# Reading a minibinder interface, swap by swap

The target is 4-carboxymuconolactone decarboxylase from Sphingomonadaceae, possibly a single domain of it, and the binder is a 63-residue miniprotein. All structures and binding outcomes here are computed, not measured.

Target sequence: MGEKRDQAMQLLQKMLAPEISAQLAKGPSGPKFAGDLGEMSMNNIFEPLWTNETLDPRTRSLVTVAILIALRATEELEIHFPAAIRNGATLDELEQVIYQASGYAGFPAAHSARQVAIAALERAGMLG

Starting design: SREAELLAAIKRFVRRFAFNDEGDERESDEDAEARRAAMAALLEEFGEDEVADTLFNYVMTRL

Here is the predicted structure of the unmutated complex.
């Protein structure tokens, strides 16, 4: 049903600048190598997971950031630290996720996450 | 290449503007206008379909 797609788009619109969400609503226009991944992400991540209120968007973002820290996925962390703020996480909560990760994923992962968080949050005007 | 240039431009746009919002007290009127103008410039240079496609795939695979 298009209802889950509409719900997912509403969540993305709250998180993202309007110029980005307007372009996302248009969707992909043609075939590219491995080009289905974007639509697969919409169908398998945003529609079924982010819309499920068992974990609210804030909590889902905190979990996602923790997983990405452990994976050393710094490109995704550049996006997910500011996205977490838009979803209602606080700076103090994100700091604690970094500290939690230092114990369970190691200090190099936590240190890299701190560096990414500072840069990304400053660019977004969320740190000062 | 033109595809690489577009992706690089999309990455810069997302890093600078993606988490801003009209009405957000953290964003000035000048920043909101810069965001709108930057998107308009991308559309002018690279085309609506190419921008929409590249932005969709970049955001959906990184977010």
């Amino acid at each position: 049903m298009g209802e889950k797609r509409d719900q997912a788009m509403q969540l993305l619109q709250k998180m993202l600048a309007p110029e980005i969400s307007a372009q996302l609503a248009k969707g992909p226009s043609g075939p590219k190598f491995a080009g289905d991944l974007g639509e697969m992400s919409m169908n398998n991540i945003f529609e079924p997971l982010w819309t499920n209120e068992t974990l609210d968007p804030r909590t889902r973002s905190l979990v996602t950031v923790a997983i990405l820290i452990a994976l050393r996925a710094t490109e995704e962390l550049e996006i997910h630290f500011p996205a977490a703020i838009r979803n209602g996480a606080t700076l103090d909560e994100l700091e604690q996720v970094i500290y939690q990760a230092s114990g369970y994923a190691g200090f190099p992962a936590a240190h890299s996450a701190r560096q990414v968080a500072i840069a990304a949050l400053e660019r977004a005007g969320m740190l000062g | 290449s033109r595809e690489a240039e577009l992706l690089a431009a999309i990455k810069r746009f997302v890093r600078r503007f993606a988490f801003n919002d009209e009405g957000d007290e953290r964003e000035s009127d000048e920043d909101a206008e810069a965001r709108r103008a930057a998107m308009a410039a991308l559309l002018e240079e690279f085309g609506e379909d190419e921008v929409a496609d590249t932005l969709f795939n970049y955001v959906m695979t990184r977010l």

The binder has three helices. The third lies along the target, with F56 against target L24, G27 and P28, and M60 among target L12, L24, M42 and F46. At the binder's C-terminus, R62 pairs with target E75 and E76, while L63 meets target M15, F46, I79 and H80. From the loop after the first helix, binder F19 reaches target M15, L16, I79, P82, A83 and R86.

Each design makes a few swaps in the parent sequence, the best so far. The swaps carry forward only if predicted binding improves.

## 1. F19I+M39R+A52Y

This variant is likely to bind far less avidly than the parent sequence. No reliable pose emerges, so only the old contacts offer clues. F19I replaces a broad ring with a smaller, branched side chain, M39R puts charge beside target E19 and Q23, and A52Y adds bulk against target K26. Any of them could be responsible.

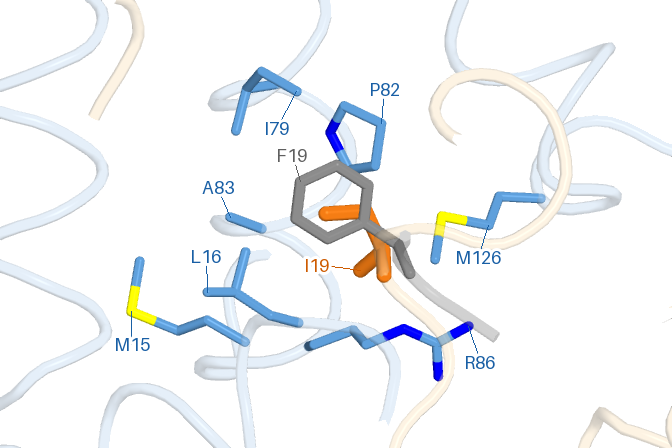
F19I beside target M15, L16, I79 and P82, with the old side chain gray, the new one orange and target residues blue. Here and below, any dashes link polar atoms that lie close in one sampled model; a bond that most other predictions lack is treated as absent in the text.

## 2. A18I+M60L+L63R

The predicted interface is much worse than the parent's, and the binder's placement is uncertain. A18I enlarges a residue that bonds to target A17 through its backbone, and M60L stays hydrophobic. L63R brings a charge to the greasy patch at target M15, F46 and I79, a plausible but unproven cause.

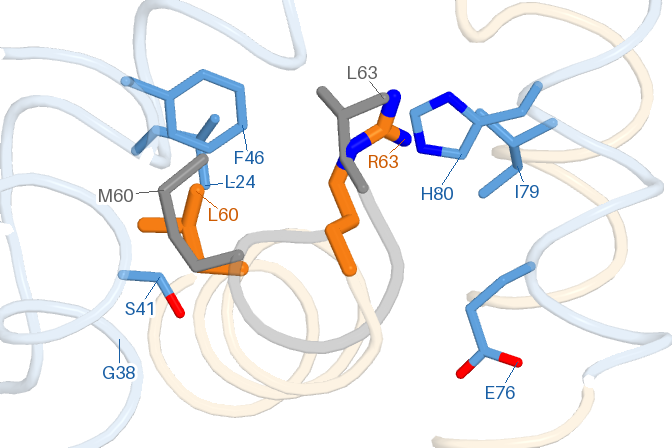
M60L and L63R with target L24, F46, I79 and H80.

## 3. F17I+E48R+F56M

Predicted affinity sinks far below the parent's, with no dependable pose. In the parent, binder F17 and E48 only graze the target, whereas F56 covers target L24, G27, P28, G38 and E39. Glycines leave backbone exposed for a flat ring to rest on, and methionine may be a poor substitute.

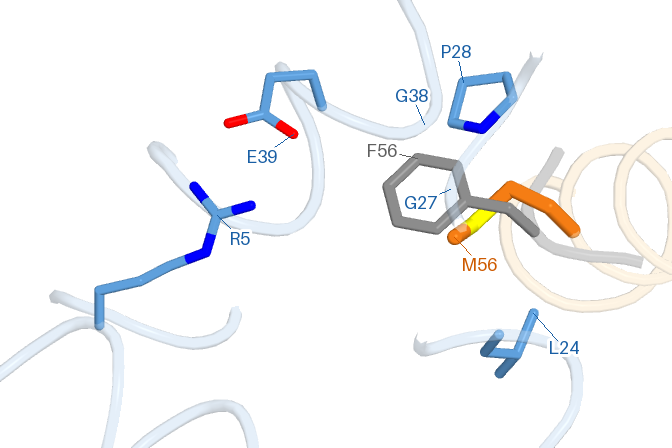
F56M near target L24, G27, P28 and G38.

## 4. F19N+L63I

These swaps are predicted to be very harmful to binding. Small, polar N19 keeps only target P82 from the ring's broad footprint. Binder I63 still lies against target M15, F46 and I79 and adds L12 and L16, though it stops packing on H80. Lost hydrophobic cover at position 19 seems the likelier cause.

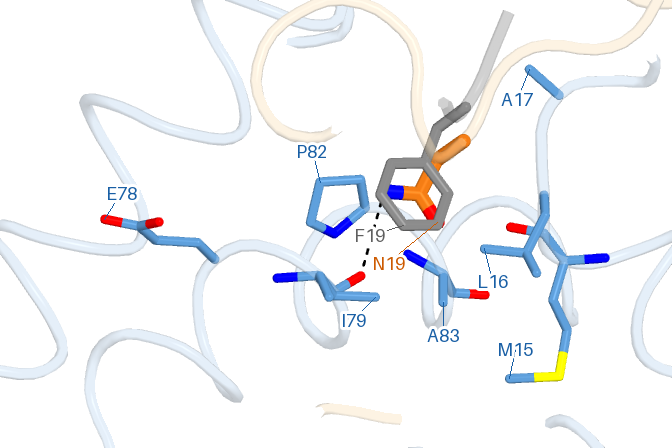
F19N among target M15, L16, I79 and P82.

## 5. D53H+M60S+L63H

With these swaps, the modelled grip loosens greatly and no convincing pose remains. D53H removes the acid that pairs with target K32. M60S and L63H put polar groups where two hydrophobic side chains flank target F46, which would be expected to leave that surface poorly covered.

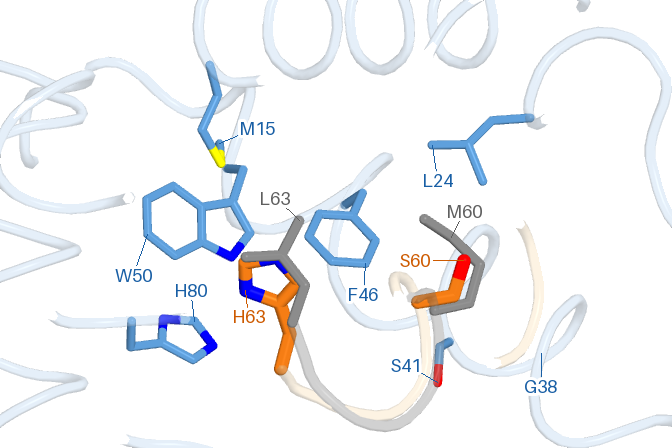
L63H and M60S, laid onto the parent's pose, near target M15, L24, F46 and H80.

## 6. F19L+D53T+F56S

This variant's predicted grip is far looser than the parent's, and its position cannot be trusted. Two of the binder's interface rings go at once, along with the charge facing target K32. Serine in particular has little surface to offer target L24 and P28, but the losses cannot be separated.

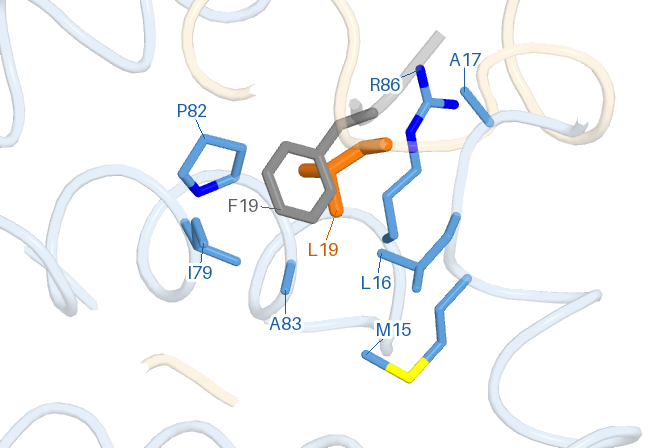
F19L beside target M15, L16, I79 and P82.

## 7. F19L+R62S

This variant is expected to bind much less avidly than the parent sequence. Binder L19 keeps target I79, P82, A83 and R86 but no longer reaches M15 or L16, suggesting that leucine is too small to span the site. Binder S62 retains the backbone hydrogen bond to target H80 but loses all side-chain contact with target E75, E76 and I79.

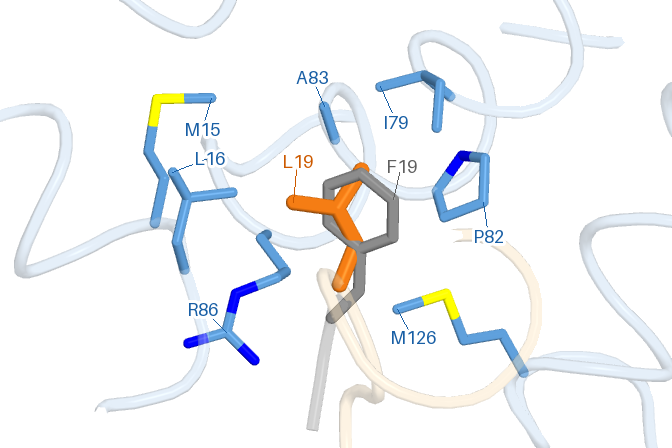
F19L with target M15, L16, I79, A83 and R86.

## 8. D21N+N57Q+M60L

The predicted interface is better than the parent's, and all three swaps carry forward. Binder N57 hardly reaches the target, but Q57, one carbon longer, hydrogen-bonds to the backbone of target G35 and G38. Binder N21 trades a salt bridge with target R86 for a hydrogen bond to the backbone of target K14.

Binder L60 loses target L12 but keeps L24, G38, M42 and F46. The new hydrogen bonds and a less flexible hydrophobic side chain may each help. Since L60 works here, it is unlikely to explain design 2 alone.

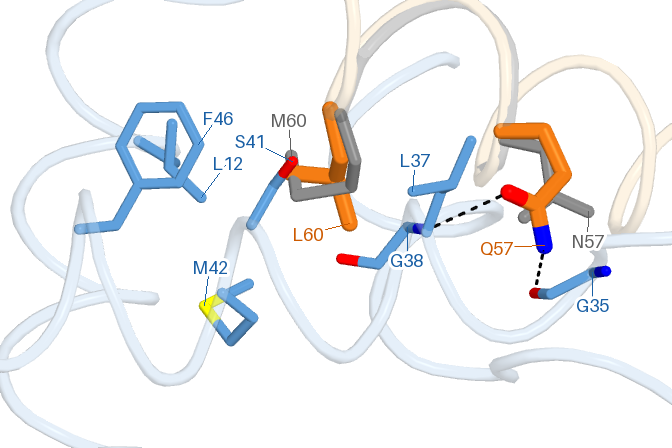
M60L and N57Q with target G35, G38, M42 and F46.

## 9. F19I+N20D

Computed affinity falls far below that of the new parent sequence. Binder I19 holds target I79, P82 and A83 but lets go of M15, L16 and R86. Position 20 is marginal before and after, with D20 just brushing target R86. Again, the smaller side chain at 19 is the natural suspect.

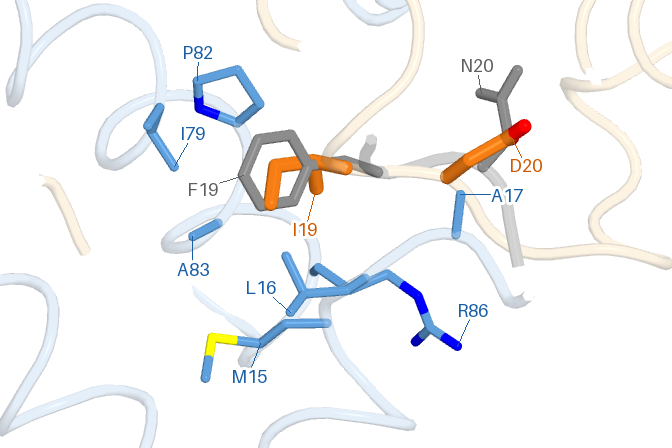
F19I and N20D near target M15, L16, I79 and R86.

## 10. F13M+A18I

For binding, this pair is predicted to be harmful. Binder M13 makes only glancing contact with target I20, where the ring packs properly. Binder I18 gains target L16, I20 and I79, but its neighbor F19 loses L16 and I79. The added bulk may simply displace the ring from its partners.

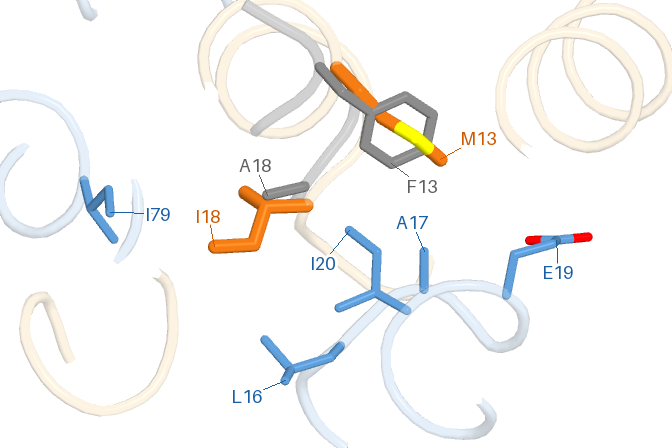
A18I and F13M beside target L16, I20 and I79.

## 11. A18R+E50W

These swaps greatly loosen the predicted grip, leaving no trustworthy pose. A18R places a long, charged side chain close to hydrophobic target L16, I20 and I79. E50W removes a salt bridge the parent makes with target K32. Either could be costly.

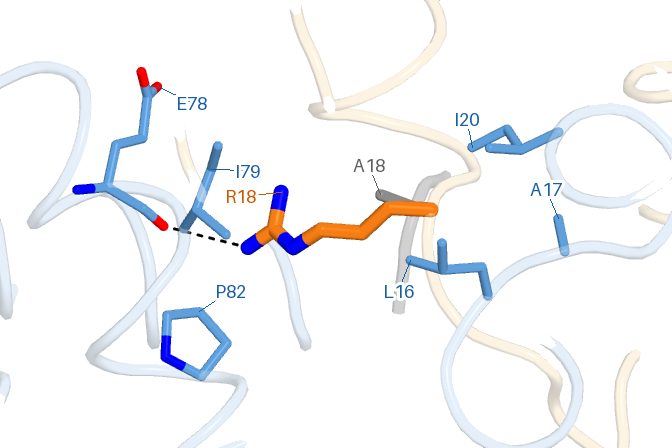
A18R near target L16, A17, I20 and I79.

## 12. R15F+R36I

The modelled grip is much looser than before. Binder F15 rests on target E78 and R123 but cannot form arginine's salt bridge with E78. That loss may outweigh any relief from repulsion by R123. Binder position 36 only skims target E19 either way, so any effect there is not evident from its contacts.

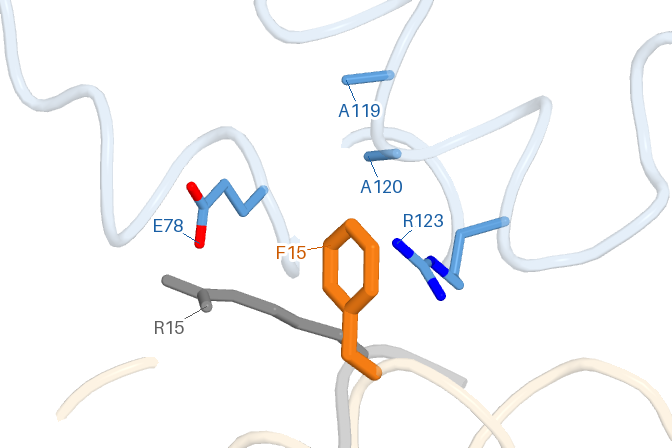
R15F beside target E78 and R123.

## 13. F13L+N20Q+N21F

This variant is likely to bind about as well as the parent sequence, which stays in place. Binder L13 still packs on target I20, and Q20 bonds through its backbone to target R86. Binder F21 exchanges the hydrogen bond to target K14 for packing on target I85. Target R86 also switches salt-bridge partners, from binder D24 to E22, so this loop edge seems to allow several arrangements.

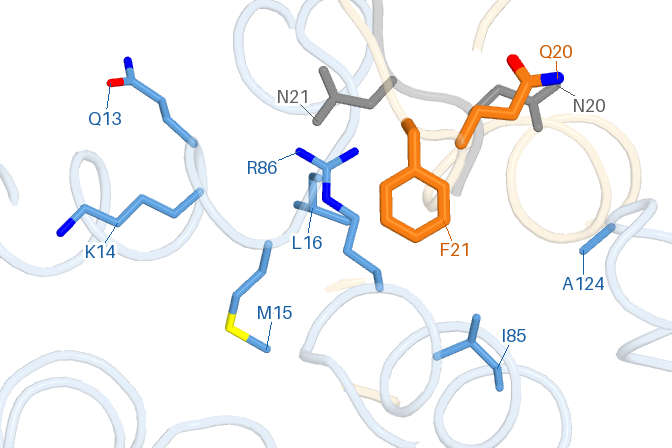
N21F and N20Q near target K14, I85 and R86.

## 14. F19L+E22L+L60M

The computed interface is far worse than the parent's. Binder L19 keeps only target I79 and P82. Binder L22 now leans on target R86, and M60 regains target L12 while losing L24. The shrunken footprint at 19 echoes the earlier designs, although the other swaps may contribute.

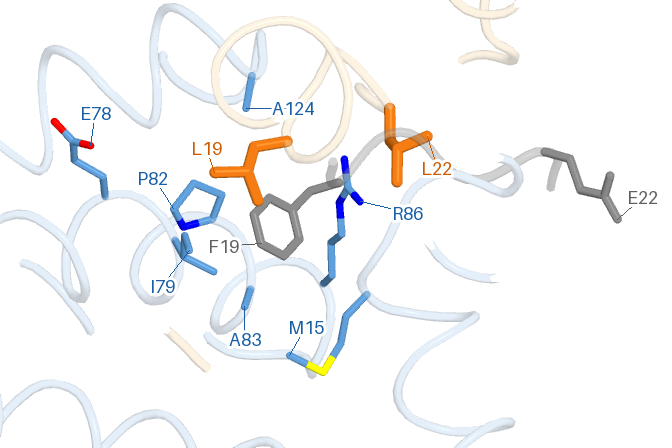
F19L and E22L with target M15, I79, P82 and R86.

## 15. D24G+L60F

Predicted affinity drops steeply from the parent's. D24G removes the salt bridge to target R86 and may make the loop floppier. Binder F60 reaches leucine's partners but loses the backbone hydrogen bond to target S41. Binder F19 and F56 each shed a contact too, so the larger ring may be shifting the whole binder.

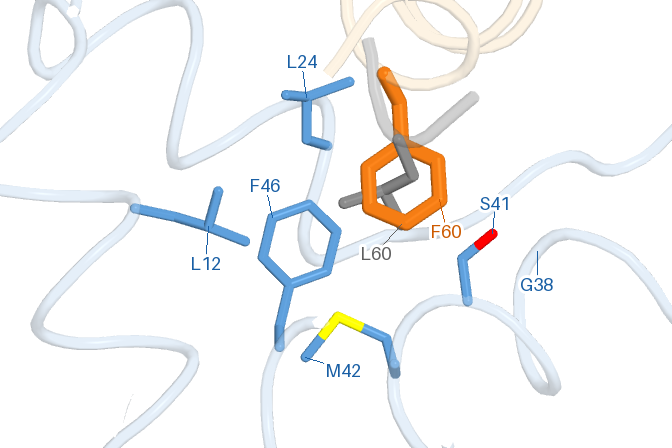
L60F among target L24, S41, M42 and F46.

## 16. F19Y+N21W+V51S

This combination is predicted to harm binding severely, and no credible pose is found. F19Y adds a hydroxyl at a largely hydrophobic site, and N21W adds bulk near target R86. V51S changes a binder residue that scarcely meets target Q23. With three swaps and no pose, tyrosine cannot be judged alone.

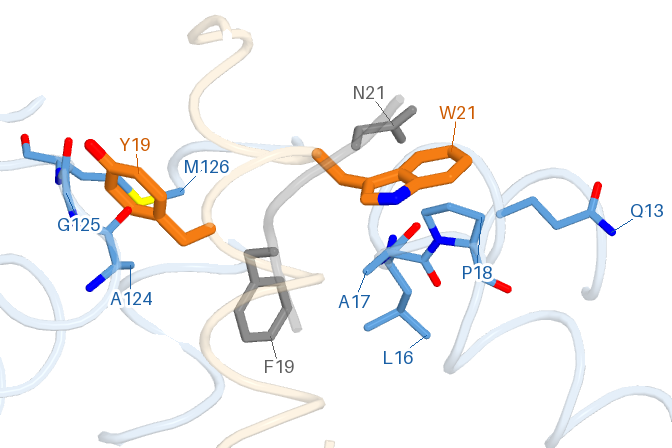
N21W and F19Y, laid onto the parent's pose, near target L16, A17, P18 and M126.

## 17. F13Y+R62H

These swaps tighten the predicted grip, and both join the parent sequence. Binder Y13 packs on target I20 as phenylalanine does. Binder H62 gives up the salt bridges to target E75 and E76 but still packs on both, adds target I79 and keeps the backbone bond to H80.

Exposed salt bridges compete with water, so a compact ring may serve better here. Binder D53 also gains a salt bridge with target K32, and neither swap can take sole credit.

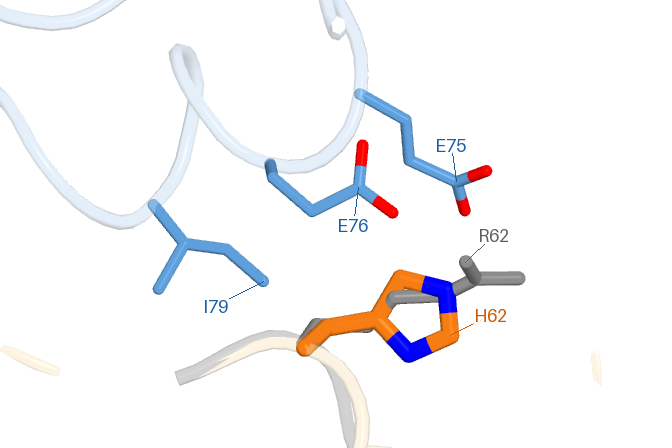
R62H beside target E75, E76 and I79.

## 18. L60M+H62R

The predicted grip is looser than the parent's. Both swaps restore starting residues. Binder M60 touches the same target residues as leucine, and R62 recovers both salt bridges, while binder L63 loses target L16. These contacts explain little, but the result favors L60 and H62 as a pair.

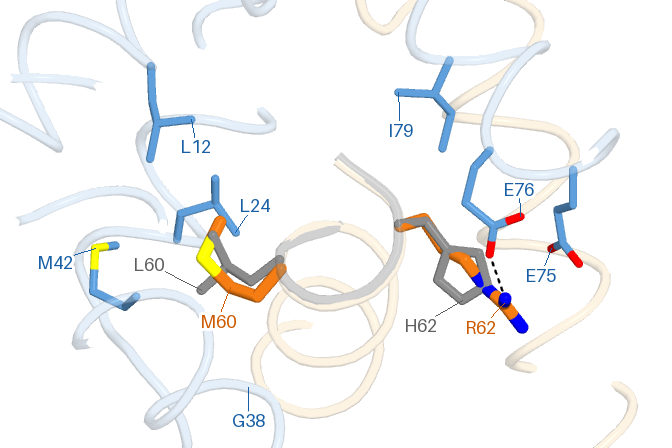
L60M and H62R with target L24, M42, E75 and E76.

## 19. Y13H+L60P+L63Q

This variant is likely to bind far less avidly than the parent sequence, and it has no well-defined pose. Proline at 60 probably disrupts the binder's third helix. Glutamine at 63 brings a polar group to target M15 and F46, and histidine at 13 offers target I20 a smaller, more polar ring.

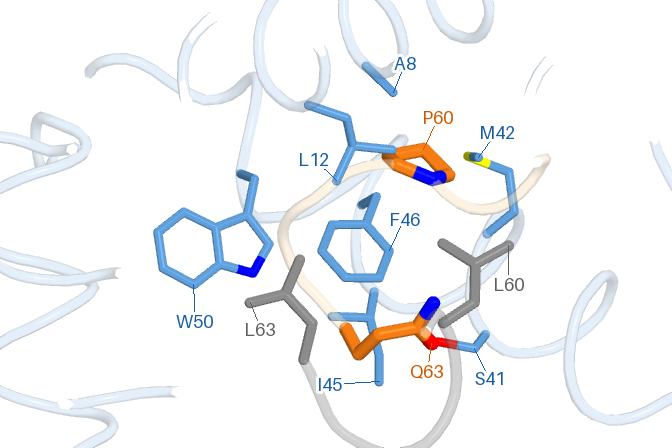
L63Q and L60P, laid onto the parent's pose, near target L12, S41, M42 and F46.

## What the target wants

The best sequence is design 17, which carries F13Y+D21N+N57Q+M60L+R62H. It is predicted to bind far better than the start, and its interface is modelled with confidence.

Final sequence: SREAELLAAIKRYVRRFAFNNEGDERESDEDAEARRAAMAALLEEFGEDEVADTLFQYVLTHL

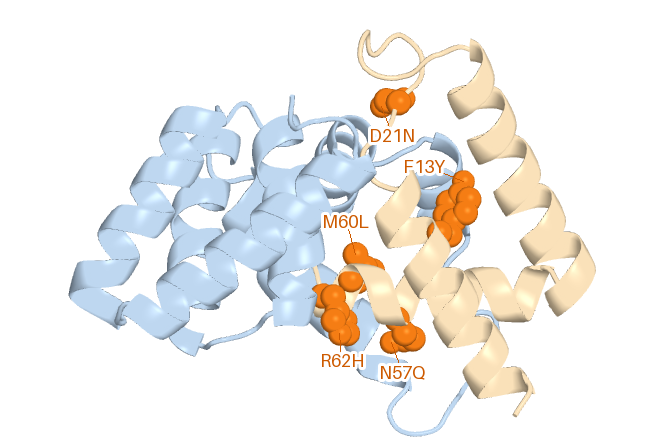
The final complex, with the target pale blue, the binder pale orange and side chains that differ from the start as orange spheres.

The predictions favor a hydrophobic core of binder F19, F56, L60 and L63, though every inference comes from swaps made in groups. Phenylalanine at 19 spans the target from M15 and L16 to P82 and A83, and every design replacing it fares much worse. Position 56 seems to need a flat ring over target G27, P28 and G38. Leucines at 60 and 63 suit the surface around target F46.

Around that core, the predictions favor binder Q57 reaching the backbone of target G35 and G38, H62 against target E75, E76 and I79, and Y13 on target I20. They also support keeping binder R15 opposite target E78, acidic side chains near target K32, and a small residue at binder position 18. Binder positions 20 and 21 appear more forgiving.

The changes to avoid, on these predictions, are shrinking the rings at 19 and 56, putting polar groups at 60 or 63, placing proline or an aromatic ring at 60, and trading the core's fit for extra contacts at the edge.